Scientist: The target is a zinc finger CGNR domain-containing protein from Actinomycetes.

Its sequence is: MFRLDNDTLAFRFTATLTNRNGSRFERLTSPQRLELWLRANDLMDTPTTATEDDLRGAQDLREAIHRIGTAVCEDRRASRADVGIVNTASELGDAHLVLESGRALWKSAGDNPIRDALSIVAADAIAVLGGPDHDRVKACQGDGCTGLYVDTSRGNNRRWCSMNICGNKAKKSAMTARAD

The starting minibinder is: GSGGSSDEREARADAAFARLMRFFRKFMRALRAAQRDSTPRSRRRARALIRRVIREYAAYKRAAGGSGDPGVRIMQWVVLSFVRDYRRFVAAN

In silico complex, binder last:
Amino acid sequence: MFRLDNDTLAFRFTATLTNRNGSRFERLTSPQRLELWLRANDLMDTPTTATEDDLRGAQDLREAIHRIGTAVCEDRRASRADVGIVNTASELGDAHLVLESGRALWKSAGDNPIRDALSIVAADAIAVLGGPDHDRVKACQGDGCTGLYVDTSRGNNRRWCSMNICGNKAKKSAMTARAD
Amino acid sequence: GSGGSSDEREARADAAFARLMRFFRKFMRALRAAQRDSTPRSRRRARALIRRVIREYAAYKRAAGGSGDPGVRIMQWVVLSFVRDYRRFVAAN
């Protein structure tokens, strides 16, 4: 159910809601689904019960990241409110990396593993949207998708957030249109 | 007219946001200090700052137009998580 094939953590997070301008497919439907997503991305190392407020905070952070990423794609300035949301989440966490059995693992150092995990996502968004990949942040050309991605292709000519999903849909649609 | 009123509302919300962020930072530092060295003074400072955080959040909420605004909702989440952290600290000390 989760779309986990995006190499950029922040845009993997925004992909928990797809088709924003249409059917709006929400994947963070409960606090338990938020917990599952965080664990699937190696952002929590222990079971922690998320609250309804955690879910709403995560969704609001997600949409702020998405709006900033969209503004970047459209060569527009991001709103101060959205930048404030992302900066707040990034600053207010307390997590660090540990090398354990050859793997990089995030460890929560504070009292709130959900807040710490979301701070890692927010920090990744800042690094991508404000770093050397800024000019390679793109919106998926898949019809209705609204997914964001970093284009790492040599020609800066990638068109879809997922070749296996959105790219294949576009290829099948083009083939059907030509046959008709 | 109404354009000036809209700009004034945004300016008040921005100022309230900046104050709220300042007190978030102060509370985080004070709570961490009290966790490292729990004294009557450090406990009193942490308590004063969580109370101030709550008041500054209420002011931000009013300036930003209420609980439906996504900025207000994320700040509510932060405040509630800080209150929970503070209550855990008090229970342990």

All structures and shifts in binding discussed here are computed predictions, not laboratory measurements.

What does I74->F do in helix 3 of the binder?

Colleague: Predicted binding is greatly improved. The isoleucine rests against target G57, D60, L61 and I85, whereas the phenylalanine keeps D60 and I85 and trades the other two for T88 and A89. The larger ring probably fills this mostly nonpolar space between target helices better. Elsewhere, binder D85 meets target D111, while binder F24 and L80 let go of target L92 and D53, respectively. This mutant becomes the reference, the design that further changes build on.

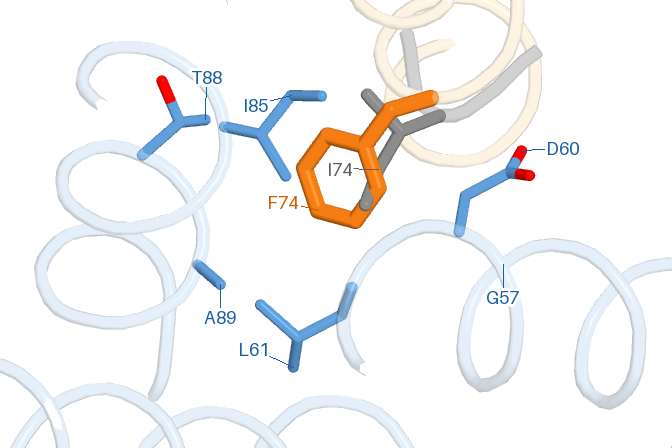
I74->F with the old side chain in gray, the new one in orange, and target G57, D60, L61, I85, T88 and A89 in blue. Throughout, dashed lines are the polar contacts of just the one model drawn; the text goes by what most predictions agree on, which may be fewer bonds.

Scientist: What about R88->H, further along that helix?

Colleague: Predicted binding is essentially unchanged. The arginine donates a hydrogen bond to the backbone of target D111, and the shorter histidine finds no lasting partner. That bond appears dispensable. The reference keeps R88.

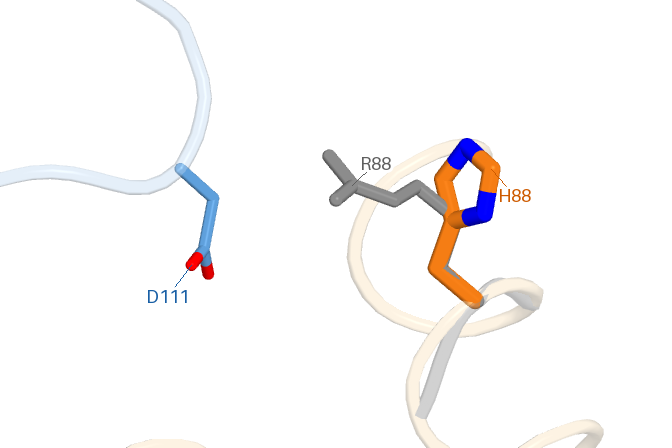
R88->H beside target D111.

Scientist: And A11->E, in helix 1?

Colleague: It makes little difference to predicted affinity. Neither side chain has a stable contact with the target, so the added charge presumably has nothing to act on. A11 stays.

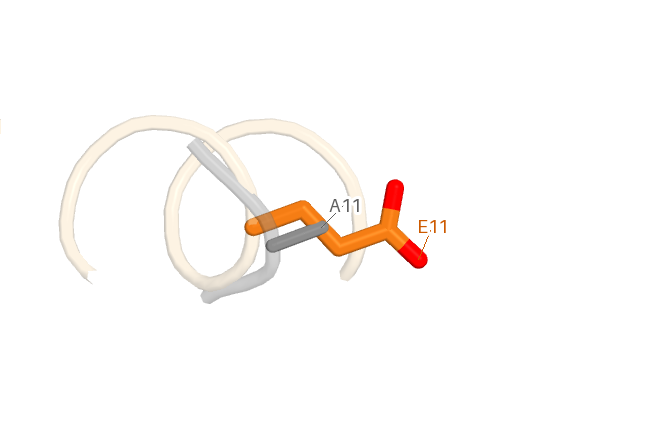
A11->E, with no target residue near enough to draw.

Scientist: How does S81->N fare in helix 3?

Colleague: Predicted affinity decreases. The serine hydrogen-bonds to target R115, and the asparagine bonds to both R115 and N112. However, binder R32 loses its salt bridge to target D94, and binder D85 no longer lies against target D111. Accommodating the larger amide may cost more across the interface than its extra bond returns. S81 is kept.

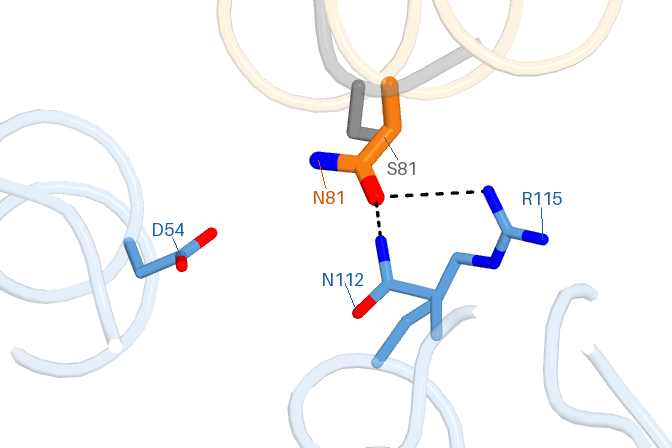
S81->N with target D54, N112 and R115.

Scientist: What happens with F74->S?

Colleague: Predicted binding is sharply reduced. The mutant cannot be placed reliably on the target, so there are no new contacts to interpret. A small polar serine would presumably leave bare the surface that the ring covers at target D60, I85, T88 and A89. The reference retains F74.

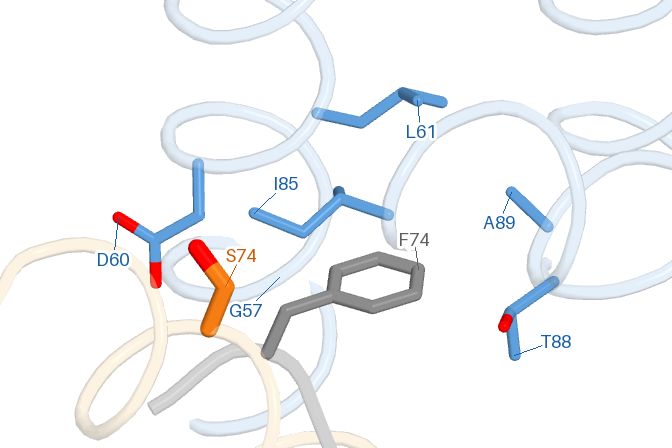
F74->S among target G57, D60, L61, I85, T88 and A89.

Scientist: And D85->N, also in helix 3?

Colleague: That reduces predicted binding. The aspartate forms a salt bridge with target R115, though it also sits close to the negative charge of target D111. Asparagine still touches D111 and removes that repulsion, but it drops the link to R115. Losing that link with nothing to compensate is the likely cost, and D85 stays.

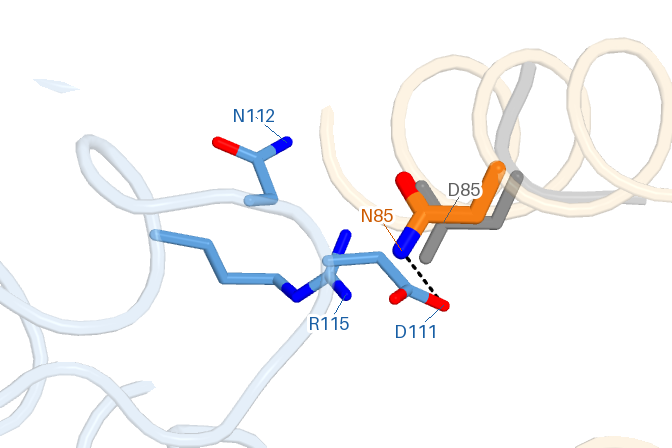
D85->N near target D111, N112 and R115.

Scientist: What does Q35->D do in helix 1?

Colleague: Predicted affinity stays about level. A hydrogen bond to target D111, in a loop, gives way to two negative charges side by side. Meanwhile binder F24 gains contact with target T88 and L92, and binder L80 with target D53, which may offset the repulsion. The change is not carried forward.

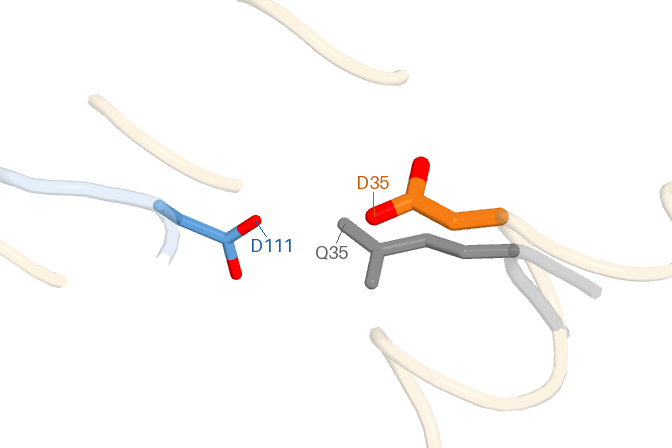
Q35->D next to target D111.

Scientist: How about G71->L, in helix 3?

Colleague: Predicted affinity increases. Glycine only grazes target I85, while leucine settles against A81, G84 and I85 on a target helix. Alanine and glycine leave a shallow hollow there, which a branched nonpolar side chain plausibly fills. The gain comes despite lost contacts between binder F17 and target G84, binder R25 and target E91, and binder F74 and target D60. This mutant is the new reference.

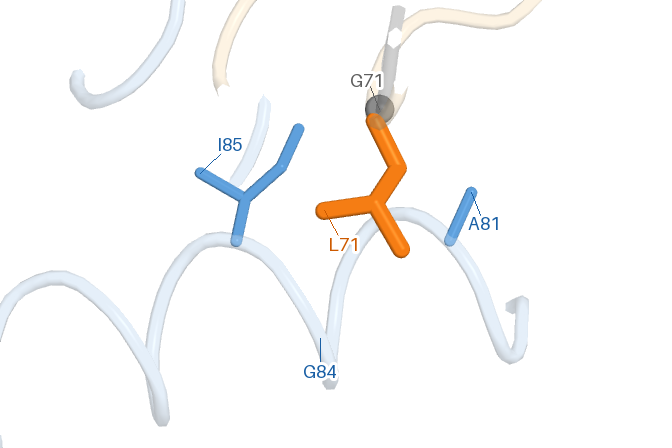
G71->L against target A81, G84 and I85.

Scientist: What comes of L80->N, in the same helix?

Colleague: Predicted binding is effectively unchanged. The leucine just brushes target D53, and the asparagine makes a hydrogen bond to it. Such a bond may gain little over those both groups can make with water. L80 remains.

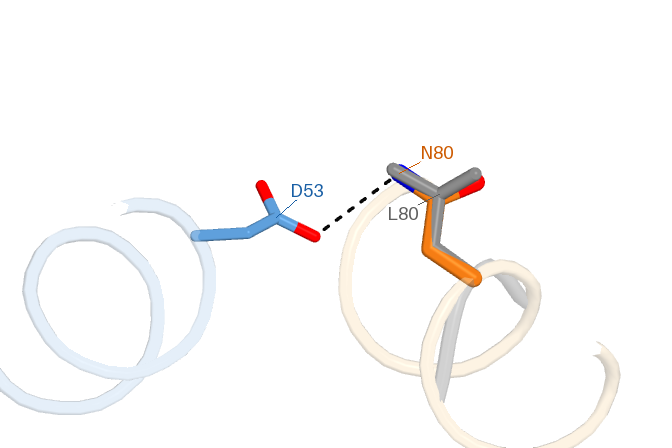
L80->N beside target D53.

Scientist: And L71->P together with L80->V?

Colleague: The pair reduces predicted binding. Proline holds on to target A81 and I85 but loses G84, and valine, like the leucine it replaces, hardly reaches target D53. Binder R25 and F74 regain their packing with target E91 and D60, respectively. Proline covers less surface and constrains the backbone, making it the likelier cause, but neither change is tested alone. Both leucines stay.

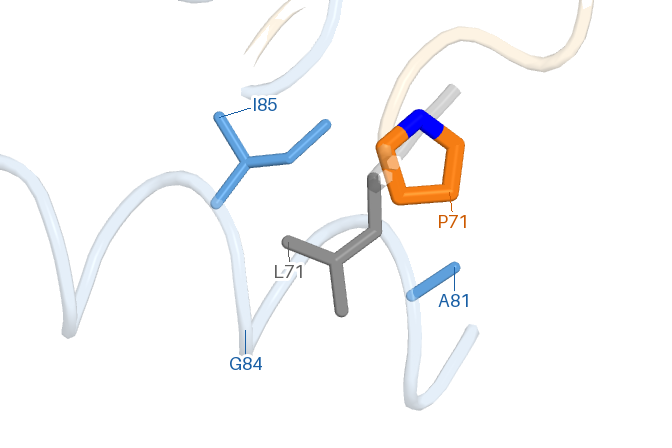
L71->P with target A81, G84 and I85.

Scientist: What is the result of F74->R?

Colleague: Predicted affinity decreases steeply, and no trustworthy bound arrangement emerges. In the reference, the ring lies against target I85, T88 and A89. Arginine is large too, but it would bring a charge into that largely nonpolar patch. Together with the serine mutant, this suggests that the site needs hydrophobic bulk. F74 is retained.

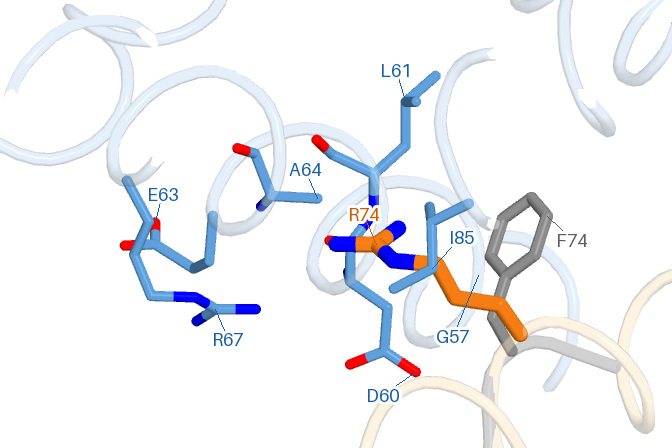
F74->R overlaid on the reference pose, with target G57, D60, L61, E63, A64, R67 and I85.

Scientist: How does D85->S compare with the reference?

Colleague: Predicted binding is about the same. Serine gives up the salt bridge but hydrogen-bonds to both target D111 and R115, with no charge repulsion. Binder S81 adds a hydrogen bond to target N112 and a backbone one to R115, and binder R25 packs against target E91. These replacements may explain why serine is tolerated where asparagine is not. The reference keeps D85.

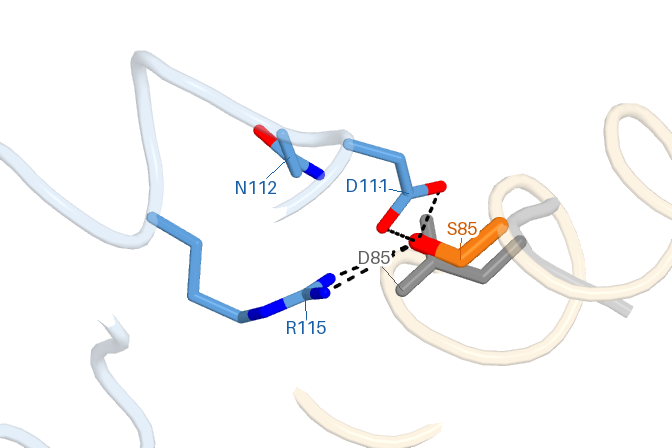
D85->S with target D111, N112 and R115.

Scientist: What about D14->I with F17->H, both in helix 1?

Colleague: There is no clear shift in predicted affinity. Isoleucine replaces a salt bridge to target R80 with packing against the same residue, and histidine skims target T88 as lightly as phenylalanine does. Binder E10 loses its packing with R80, while binder L80 and R84 pick up target D53 and T51, respectively. The exchanges seem to balance, and neither change is adopted.

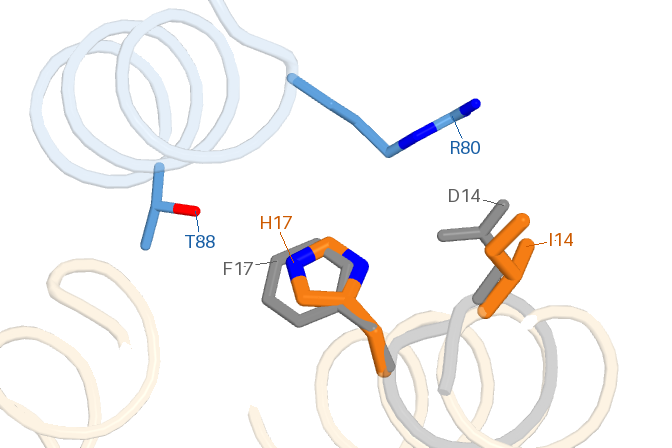
D14->I and F17->H with target R80 and T88.

Scientist: And F24->I with M28->K, further along helix 1?

Colleague: Predicted binding is improved. Binder F24 has no persistent contact in the reference, whereas isoleucine packs against target L92. The methionine also lies against L92, and the lysine replacing it hydrogen-bonds to that residue's backbone and forms a salt bridge with target D94 in the adjoining loop. Binder L80 and R84 again gain target D53 and T51. One position may take over the nonpolar contact while the other adds polar ones, though their contributions cannot be separated. Both changes enter the reference.

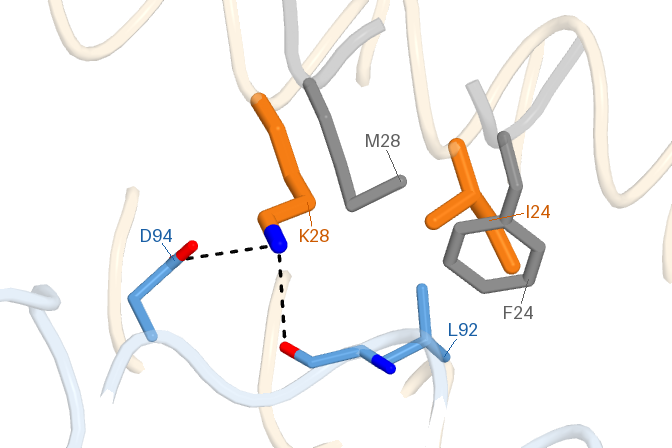
F24->I and M28->K with target L92 and D94.

Scientist: What do G4->S and D14->A do, earlier in that helix?

Colleague: They leave predicted binding virtually unchanged. Binder position 4 makes no regular contact as either residue. Alanine at 14 gives up the salt bridge to target R80, which suggests that this pairing contributes little. The reference stays as it is.

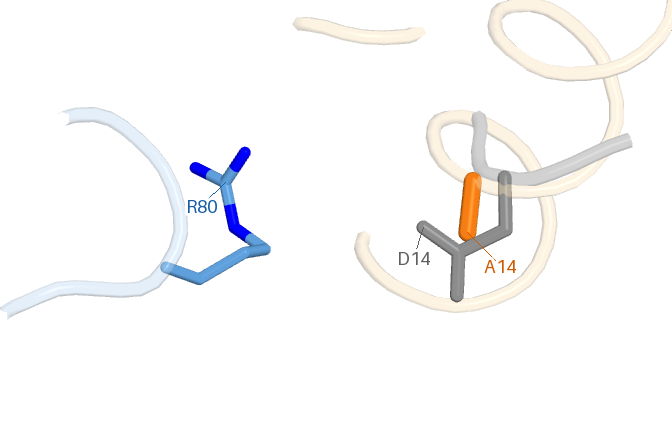
D14->A near target R80.

Scientist: How does Q35->R turn out?

Colleague: Predicted affinity holds roughly steady. Arginine replaces the hydrogen bond to target D111 with packing and a salt bridge. That looks favorable, so the contacts do not explain the lack of gain. With aspartate also tolerated, this position seems indifferent to charge. Q35 is kept.

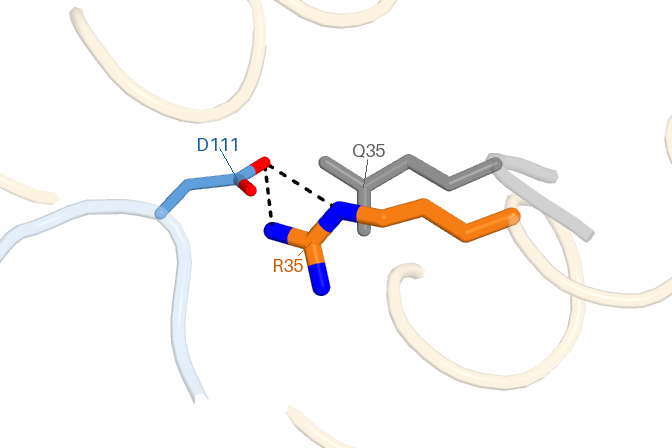
Q35->R beside target D111.

Scientist: What does D85->S do now that the reference carries I24 and K28?

Colleague: Predicted binding is again largely unchanged. Hydrogen bonds to target D111 and R115 replace the aspartate's salt bridge and its unfavorable approach to D111, and binder S81 adds its backbone bond to R115. The trade appears even in this setting too, so D85 remains.

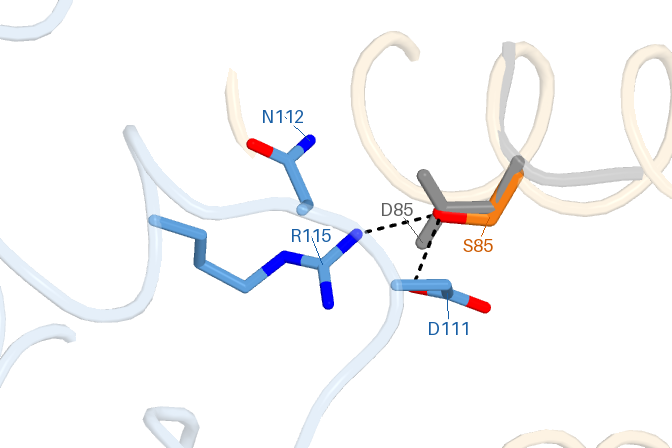
D85->S among target D111, N112 and R115.

Scientist: And D14->A combined with D85->S?

Colleague: Predicted affinity scarcely moves, although the salt bridges from these positions to target R80 and R115 both disappear. Alanine makes no lasting contact, and serine here bonds only to target D111. Binder S81 again gains the backbone bond to R115, which may help compensate. Neither change is taken up.

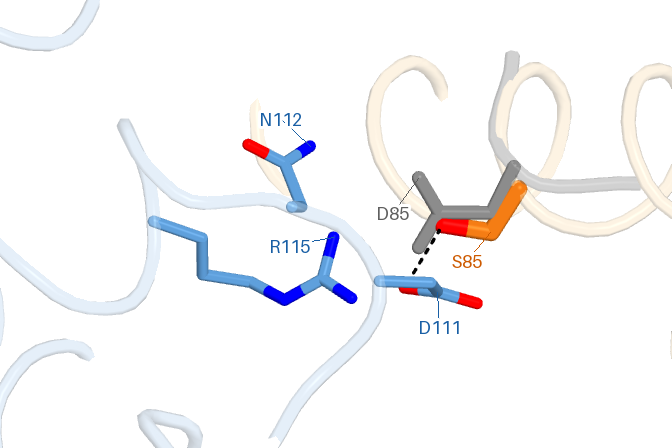
D85->S in the double mutant, with target D111, N112 and R115.

Scientist: Which design ranks highest overall?

Colleague: The one carrying F24->I, M28->K, G71->L and I74->F. Its predicted binding is greatly improved over the start, and its interface is modelled with confidence.

Its sequence is: GSGGSSDEREARADAAFARLMRFIRKFKRALRAAQRDSTPRSRRRARALIRRVIREYAAYKRAAGGSGDPLVRFMQWVVLSFVRDYRRFVAAN

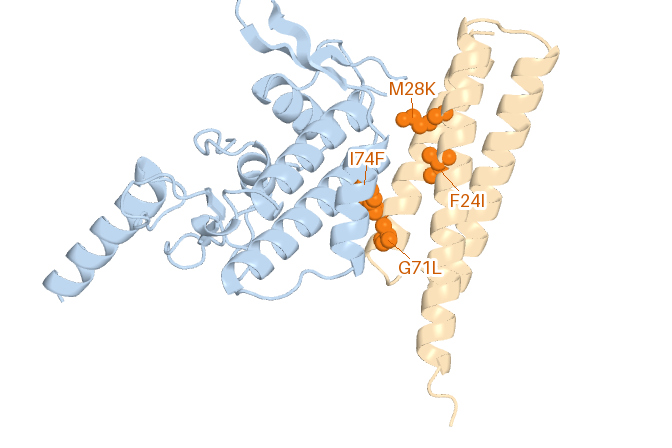
The whole final complex, with the target in pale blue, the binder in pale orange and the side chains that differ from the start as orange spheres.

Scientist: So what does this target want from a binder?

Colleague: The predictions chiefly favor nonpolar coverage of the target helix from A81 to L92. That means an aromatic ring at binder position 74 and a leucine at 71, with I24 and K28 as a pair engaging target L92 and D94. At the polar patch around target D111 and R115, they favor serine at binder position 81 and either aspartate or serine at 85. Binder W77 lies against target D53, D54, G57, R115 and L118, and binder M21, M75 and V78 help cover T88 and L92, but no mutant tests their importance.

The predictions argue most strongly against a small polar or a charged residue at binder position 74. They also disfavor asparagine at 81 or 85, and probably proline at 71. Binder positions 14, 35, 80 and 88 tolerate the changes tried, and adding or removing a hydrogen bond or salt bridge there does little to predicted affinity.